A site made mostly of loops poses an awkward chemical problem: exposed backbone and small polar side chains need hydrogen-bond partners, while the nonpolar groups scattered among them need close cover. The site considered here, on a C1q domain-containing protein from pufferfish (Tetraodontidae), was of that kind, and the binder was a 115-residue nanobody. All structures and binding outcomes described below were computed by a structure prediction model, not measured.

The target sequence, which may be one domain of the protein, was: AQFFRACGWTLNSCHVEVWCLFPTGVLFTAVLQTGGNVGPFQGDTTLIFNRAITNVGEAYDISTGLFKAPVTGYYCFSFSYQADKREQSGLTLMKNSEAIVKAFNSNKPGSQHVDNASSTACLELQQGDKVSVVLPNGCHVCGIGGTTSFTGFLISKA

The starting nanobody was: QVQLQESGGGLVQAGGSLRLSCAASGSSVSDNIVTWYRQAPGKQREWVATMLDNGNAYYASSVEGRFTLSRDNAKNTVYLQMNSLKPEDTAVYYCNLYSGDKHYWGQGTQVTVSS

Predicted complex (target, then binder):
């Protein structure tokens, strides 16, 4: 959906109002909201960030985990995750079928630590390009408390 | 013509079980993402669980541990096994299939959990 503020001039001897038609923003932040860890799975698996904190422009689909670029332009995406177990953790940002950036932990046994990692990329996208976050084969992330999140927004149209 | 038919709803006592079915035609459940939502009267539609095309499943925190997704590719059907049902699970349950960049919806099946 697009939201516009119309631009116009109303003149009354000492008063001028300017209204502008502004393009609708595109931005989202979504989190995992599950009952526990997500993964490990056999095979690379698209993560579905099922709780939208913000989803202006409705470009992120919380039922599929896909962001679909509504316009050609420059976008920024960031993910962050927490992992609370000894097991391998990591995420990959995908543009269509292409891996763009990754974050990853090969944890050592015996740690009580919670691992946190993030990665960010700015991308030129064509209208209809898809961006998603993939949980690699054998990896896990924490799915509670908003500790694993995905954010994206349009910087400018091309 | 992608069509979805939900079934298996009904009235059940708290603590009981139901199994919902979402039978698809015109598109394959094994190639596509299938999601269950629910909507209680006066509430917004709530995500319940999703089965990905690779067969892995996600669950909302309110149902994790109690609900289980499965599928039968030969019958082109996704099942939602609902155990330990609570009155809060009372809602119309909808199946959604995402195929060809479009969402397809069933008409819903009523689940009522009495105390």
């Amino acid at each position: 959906a697009q939201f516009f503020r119309a631009c116009g001039w109303t003149l009354n001897s000492c008063h001028v109002e300017v209204w502008c038609l502004f393009p609708t923003g595109v931005l989202f932040t979504a989190v995992l909201q599950t009952g526990g860890n997500v993964g490990p799975f056999q095979g690379d698996t698209t993560l579905i960030f099922n709780r939208a904190i913000t989803n202006v422009g409705e470009a992120y689909d919380i039922s599929t985990g896909l962001f679909k670029a509504p316009v050609t332009g420059y976008y920024c995406f960031s993910f962050s995750y927490q992992a609370d177990k000894r097991e391998q953790s990591g995420l990959t940002l995908m543009k269509n079928s292409e891996a763009i950036v990754k974050a990853f932990n090969s944890n050592k046994p015996g740690s009580q630590h919670v691992d946190n990692a993030s990665s960010t990329a700015c991308l030129e996208l064509q209208q209809g390009d898809k961006v998603s976050v993939v949980l690699p084969n054998g990896c896990h992330v924490c799915g509670i408390g908003g500790t694993t999140s995905f954010t994206g927004f349009l910087i400018s149209k091309a | 013509q992608v069509q979805l038919q939900e079934s298996g709803g009904g009235l059940v006592q708290a603590g009981g079980s139901l199994r919902l079915s979402c039978a698809a035609s015109g598109s394959s459940v094994s190639d596509n993402i299938v999601t269950w939502y629910r909507q209680a009267p006066g509430k917004q539609r709530e995500w319940v669980a999703t089965m990905l095309d690779n067969g892995n499943a996600y669950y909302a925190s309110s149902v994790e541990g109690r609900f289980t997704l499965s599928r039968d590719n030969a019958k082109n059907t996704v099942y939602l096994q609902m155990n330990s049902l609570k009155p809060e699970d009372t809602a119309v349950y909808y199946c959604n299939l995402y195929s060809g960049d479009k969402h397809y919806w069933g008409q819903g099946t009523q689940v009522t959990v009495s105390s």

Residues are numbered sequentially along each chain, without an antibody numbering scheme. In the starting model, the binder's CDR2 lay against the target's Val38, Phe41, Asp44, Thr45 and Ile48. CDR1 and CDR3 met the target's Thr64, and CDR3 also reached Asp61 and the strand residues Lys68 and Lys130. Framework residues touched the target's Thr34, Gly35 and Asn50. Each design made one change to the current lead, initially this starting nanobody, and was compared with it.

The first change, p.Leu52Phe, replaced a CDR2 leucine that rested against the target's Thr45 and Ile48. Predicted affinity fell. The model could not place the variant reliably, so there were no new contacts to read. A rigid ring may have been harder to fit between these branched target residues than an aliphatic chain.

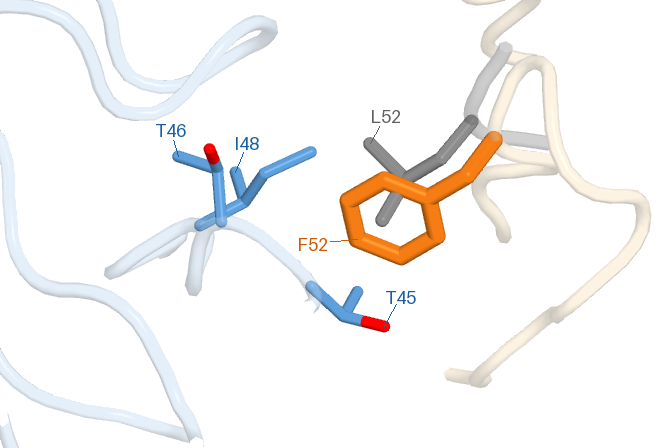
The p.Leu52Phe change beside the target's Thr45, Thr46 and Ile48, with the old side chain gray, the new one orange and target residues blue, as in all close-ups. Each close-up shows one of several predicted models, with close polar atoms joined by dashes; the text follows the consensus of the predictions, so the two can differ.

Nearby in CDR2, p.Thr50Gln lengthened a small residue that lay against the target's Ile48. This design was expected to be a much weaker binder, and no dependable complex emerged. Glutamine is polar like threonine but reaches farther, so lack of room was a plausible cause.

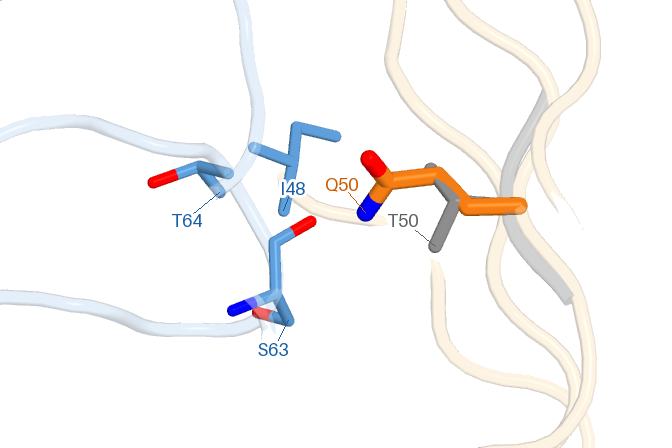
The p.Thr50Gln variant laid onto the earlier design's pose, with the target's Ile48, Ser63 and Thr64.

In CDR3, p.His103Phe altered a histidine that hydrogen-bonded to the target's Asp61. Predicted binding was far weaker, and the binder's position became uncertain. Phenylalanine keeps a flat ring but has no side-chain donor, which probably left the target's carboxylate facing a nonpolar group instead of a partner.

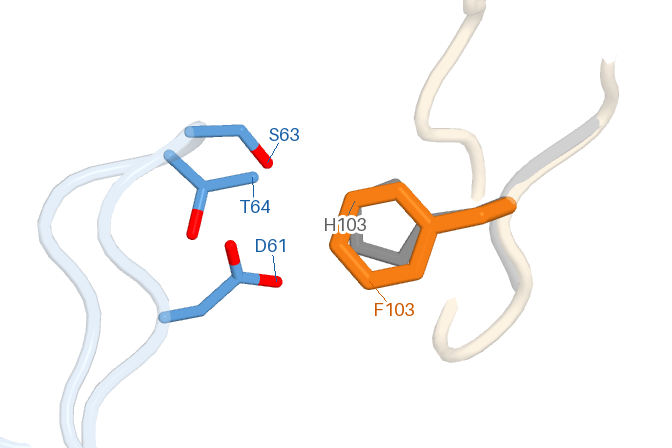
The p.His103Phe variant superimposed on the earlier design's pose, near the target's Asp61, Ser63 and Thr64.

The change p.Tyr59Trp enlarged a CDR2 residue that only grazed the target's Thr34 and Gly35. Predicted affinity was essentially unchanged. The tryptophan merely brushed the target's Thr34, suggesting that this position was too peripheral for a larger ring to matter. Tyrosine was kept.

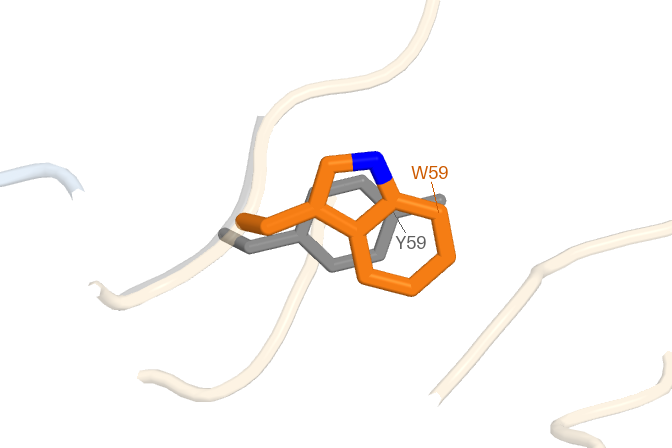
The p.Tyr59Trp change, with no target residue close enough to be drawn.

With p.Leu52Met, the CDR2 leucine lying on the target's Thr45 and Ile48 became an unbranched residue of similar size. The design was predicted to bind more tightly and became the current lead. Met52 leaned on the target's Ile48, while the binder's Tyr58 gained contact with the target's Phe41 and lost a hydrogen bond to the Ile48 backbone. The methionine added no contact itself, so any benefit may have come from letting its neighbors settle differently in this particular background.

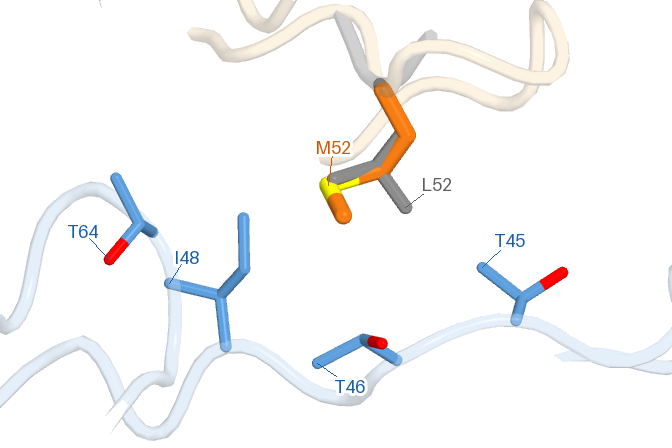
The p.Leu52Met change with the target's Thr45, Thr46, Ile48 and Thr64.

On that lead, p.Thr50Leu put a larger, purely nonpolar residue in place of the binder's threonine against the target's Ile48. Predicted affinity fell sharply, and the model found no trustworthy arrangement. Leucine might seem a natural partner for isoleucine, but it fared as glutamine had, pointing to size more than polarity as the difficulty.

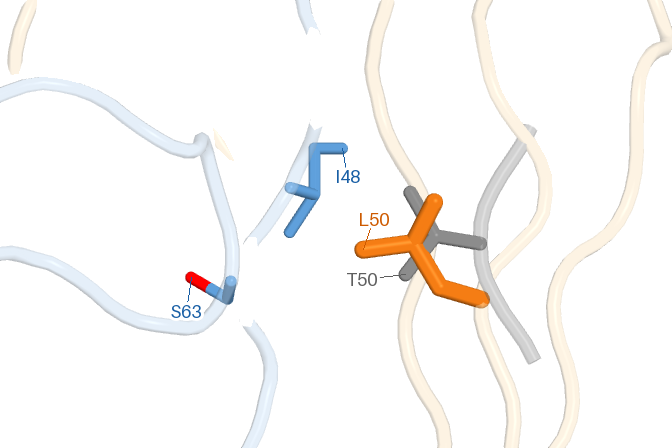
The p.Thr50Leu change beside the target's Ile48 and Ser63.

The change p.Asn54Leu removed a CDR2 amide that hydrogen-bonded to the target's Thr45 and to the backbone of Asp44. It was expected to reduce affinity greatly. No reliable binding mode remained. Leucine resembles asparagine in outline but cannot make those bonds, so it would probably have left the target loop's polar groups unsatisfied.

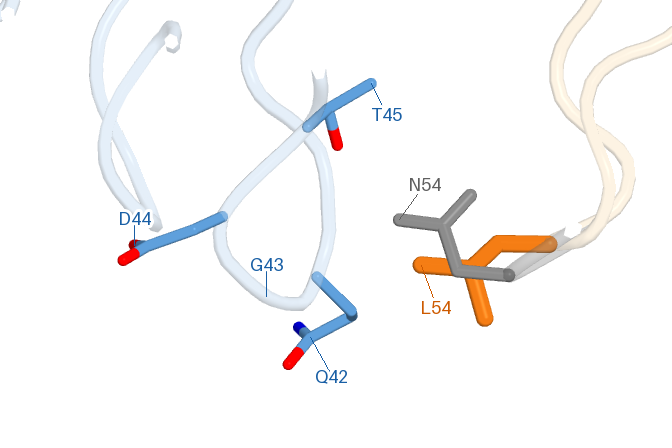
The p.Asn54Leu change beside the target loop of Gln42, Gly43, Asp44 and Thr45.

The same substitution farther along CDR2, p.Asn56Leu, replaced a residue that lay against the target's Phe41 and hydrogen-bonded to Thr45 and the Gln42 backbone. This variant was predicted to bind far more weakly and could not be placed with any certainty. Whatever leucine offered the target's aromatic ring apparently did not make up for the loss of polar pairing.

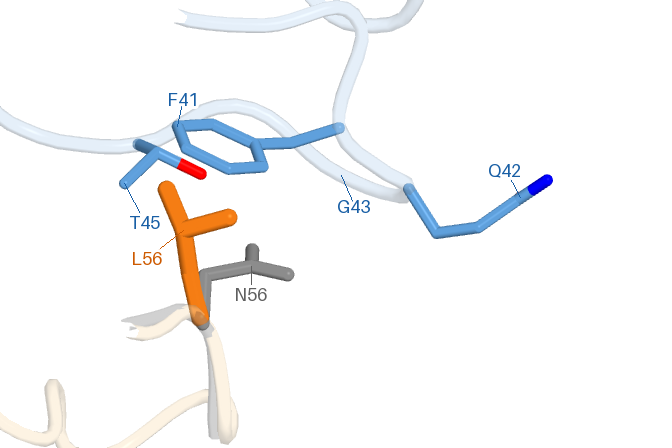
The p.Asn56Leu variant laid onto the earlier design's pose, with the target's Phe41, Gln42, Gly43 and Thr45.

With p.Asn54His, the binder's amide bonded to the target's Asp44 backbone and Thr45 gave way to a polar ring. Predicted binding was much weaker. His54 only skimmed the target's Asp44, and the framework residue Glu64 lost its hydrogen bond to the target's Gly35 backbone. Read alongside the leucine variant, this suggested that polarity alone was insufficient and that the site needed asparagine's reach and geometry.

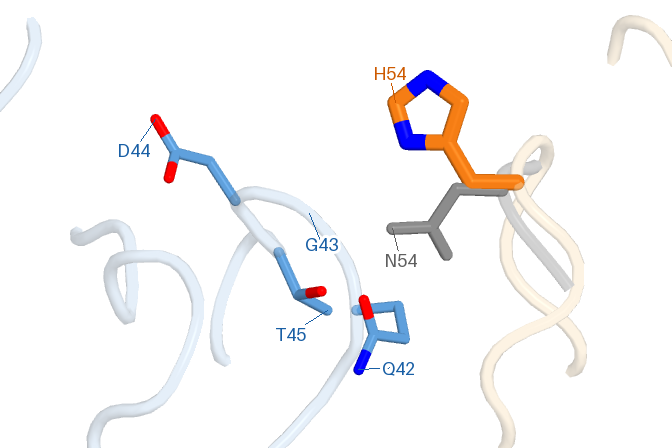
The p.Asn54His change with the target's Gln42, Gly43, Asp44 and Thr45.

In CDR3, p.Tyr98Gln replaced a ring that covered the target's Thr64 and Leu66. Predicted affinity dropped steeply, and the model gave no credible complex. A flexible amide was probably a poor substitute for a broad aromatic face over the methyl groups of those target residues.

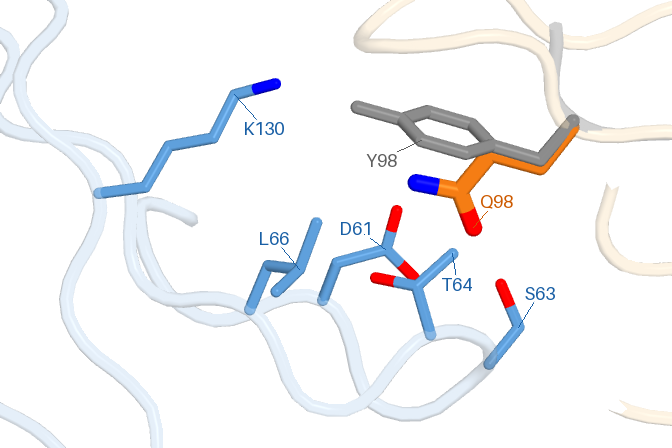
The p.Tyr98Gln variant superimposed on the earlier design's pose, with the target's Asp61, Ser63, Thr64, Leu66 and Lys130.

The change p.Tyr58Met took out a CDR2 ring that contacted the target's Val38, Phe41, Leu47 and Ile48 and hydrogen-bonded to the Thr46 backbone. The design was expected to be a much stronger binder, and it became the current lead. Met58 kept the contacts with the target's Val38, Leu47 and Ile48 but gave up Phe41 and the hydrogen bond. Elsewhere, the binder's Thr35 in CDR1 came against the target's Ser63 and bonded to its backbone, and the framework residue Trp47 reached the target's Ile48. A slimmer, flexible side chain may have suited the aliphatic patch and allowed the surrounding binder surface to sit closer.

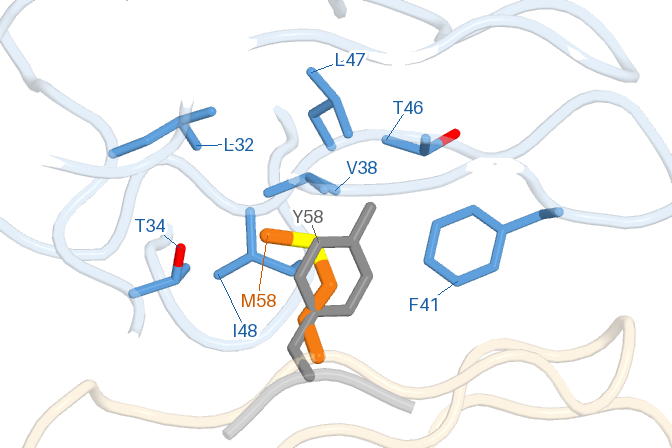
The p.Tyr58Met change among the target's Leu32, Thr34, Val38, Phe41, Thr46, Leu47 and Ile48.

Next door, p.Ala57Trp placed a large ring at a CDR2 position that had only faint contact with the target's Phe41. It was expected to reduce affinity severely. The tryptophan engaged Phe41 no better. The binder's Asp101 formed a salt bridge with the target's Lys68, but its Trp47 and Met58 lost the target's Ile48 and Leu47, respectively, and its Thr50 lost a hydrogen bond to the target's Ser63 backbone. The added bulk probably disturbed how CDR2 was seated.

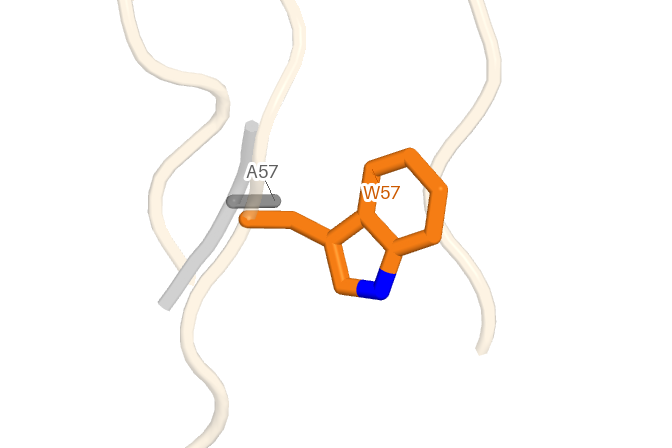
The p.Ala57Trp change, with no target residue near enough to be shown.

With p.Tyr98His, a smaller, more polar ring replaced the CDR3 tyrosine over the target's Thr64 and Leu66. Predicted binding was far weaker. His98 retained only the Thr64 contact, and a salt bridge gained between the binder's Asp101 and the target's Lys68 did not compensate. As with glutamine, the likely shortfall was too little nonpolar surface.

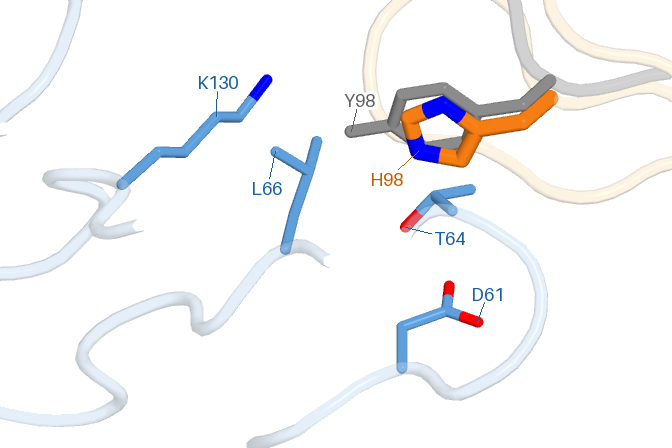
The p.Tyr98His change with the target's Asp61, Thr64, Leu66 and Lys130.

The change p.Thr50Ala trimmed the CDR2 threonine, which in the current lead touched the target's Ile48 and hydrogen-bonded to the Ser63 backbone. Predicted affinity rose, and this design took over as lead. Ala50 had only glancing contact with the target's Ile48. However, the framework residue Tyr37 exchanged simple contact with the target's Ser63 for a hydrogen bond, and the binder's Trp47 bonded to the target's Ile62 backbone. Removing bulk apparently let the framework make these bonds, consistent with the trouble larger residues had caused here.

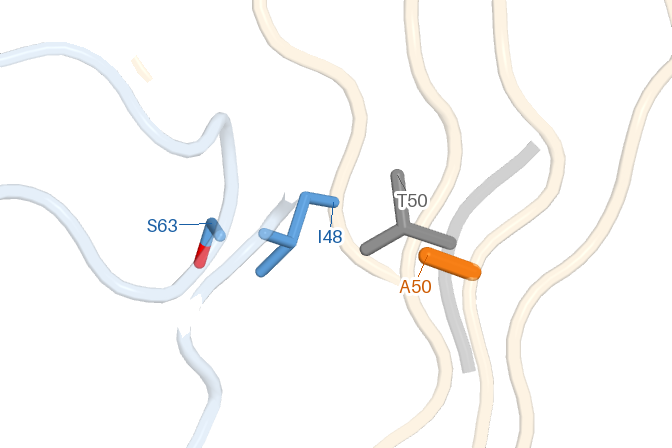
The p.Thr50Ala change beside the target's Ile48 and Ser63.

The reversion p.Met52Leu restored the starting residue where the binder's methionine now lay against the target's Thr45 and Ile48. The design was predicted to bind about as tightly as the current lead, which kept its methionine. Leu52 contacted the target's Ile48 alone. Methionine's earlier advantage thus seemed to depend on context and was no longer evident once binder positions 50 and 58 had changed.

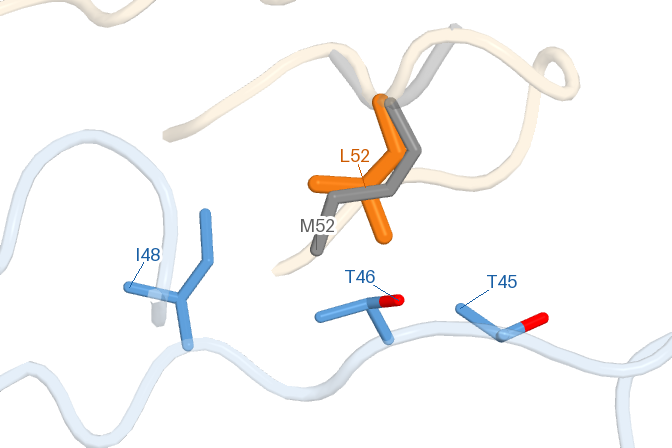
The p.Met52Leu change with the target's Thr45, Thr46 and Ile48.

In CDR3, p.Tyr98Phe removed the hydroxyl from a ring that, in this lead, rested on the target's Thr64. Predicted affinity held steady, and tyrosine stayed. Phe98 made the same contact. Together with the glutamine and histidine variants, this implied that the nonpolar six-membered ring mattered and the hydroxyl was dispensable.

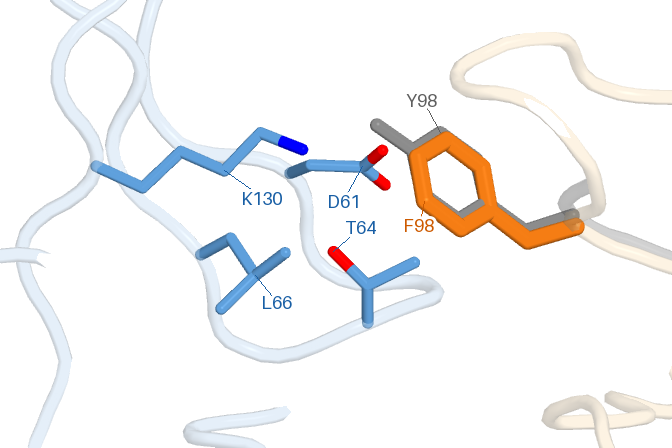
The p.Tyr98Phe change with the target's Asp61, Thr64, Leu66 and Lys130.

The change p.Ala50Phe introduced a ring where the binder's alanine just brushed the target's Ile48. The result was expected to be a far weaker binder. Phe50 reached the target's Ile48, Asn50 and Ser63, and the binder's His103 gained a hydrogen bond to Ser63. Yet the binder's Thr35 and Tyr37 lost their bonds to that serine, and its Trp47 lost the target's Ile48. The ring seemed to act as a wedge, making its own contacts at its neighbors' expense.

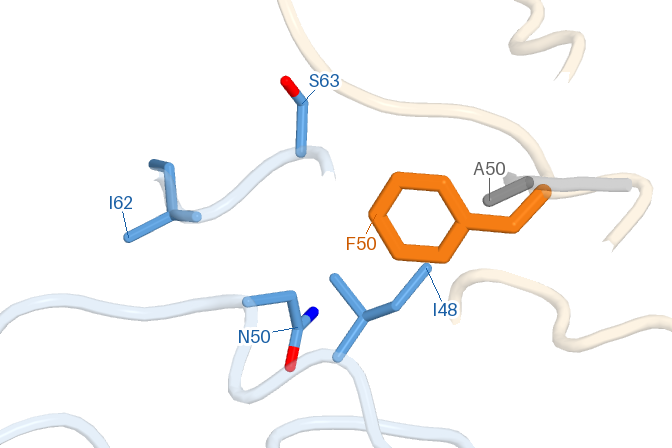
The p.Ala50Phe change among the target's Ile48, Asn50, Ile62 and Ser63.

The reversion p.Met58Tyr replaced the CDR2 methionine lying on the target's Val38, Leu47 and Ile48. Predicted affinity fell, so methionine was retained. Tyr58 kept those contacts, added the target's Phe41 and Thr45 and bonded to the Thr46 backbone, while the binder's Met52 also reached Thr46. These richer contacts did not explain the decline, but the preference for methionine had now appeared in two backgrounds.

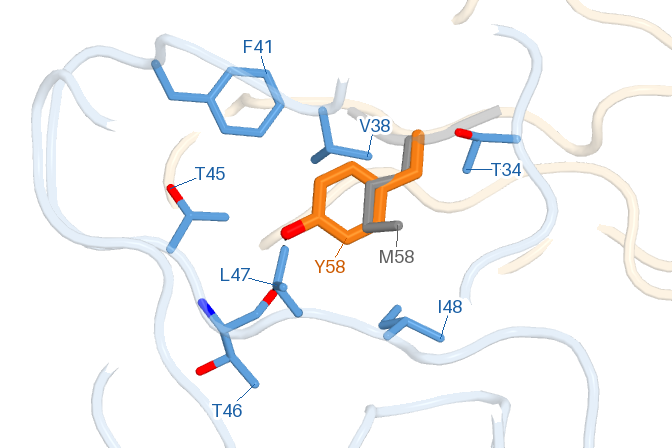
The p.Met58Tyr change among the target's Thr34, Val38, Phe41, Thr45, Thr46, Leu47 and Ile48.

The best design overall carried p.Thr50Ala, p.Leu52Met and p.Tyr58Met. It was predicted to bind far more tightly than the starting nanobody, and its interface was modelled with confidence.

Its sequence was: QVQLQESGGGLVQAGGSLRLSCAASGSSVSDNIVTWYRQAPGKQREWVAAMMDNGNAMYASSVEGRFTLSRDNAKNTVYLQMNSLKPEDTAVYYCNLYSGDKHYWGQGTQVTVSS

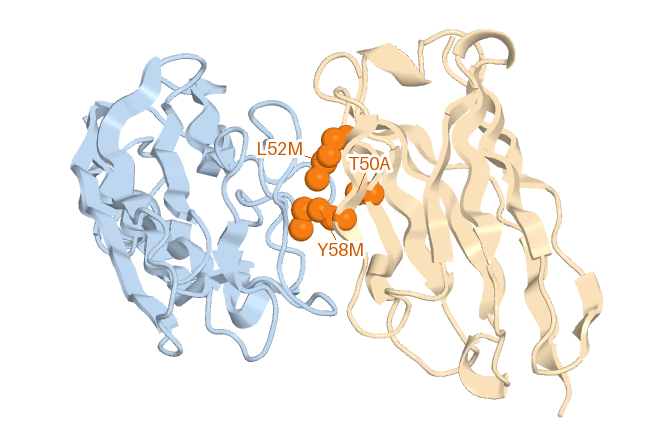
The whole final complex, with the target pale blue, the binder pale orange and the side chains that differ from the start as orange spheres.

Against this target, the predictions favored moderate aliphatic side chains around its Val38, Leu47 and Ile48: methionine at binder position 58, and methionine or leucine at 52. They favored alanine at binder position 50, apparently leaving room for the binder's Thr35, Tyr37 and Trp47 to bond with the target's Ile62 and Ser63. The target loop from Gln42 to Thr45 was best served by asparagines at binder positions 54 and 56, its Asp61 by the hydrogen-bonding His103, and its Thr64 by tyrosine or phenylalanine at binder position 98. The binder's Ile33 on the target's Thr64, Ser61 and Glu64 along the target's Gln33 to Gly35, and Asp101 paired with the target's Lys130 completed the modelled interface but were never varied.

The predictions argued against bulk at binder positions 50 and 57, a ring at 52 or 58, smaller polar residues at 98, and nonpolar replacements at 54, 56 or 103; even histidine was disfavored at 54. Above all, they favored side chains that let their neighbors fit over those that simply touched more of the target.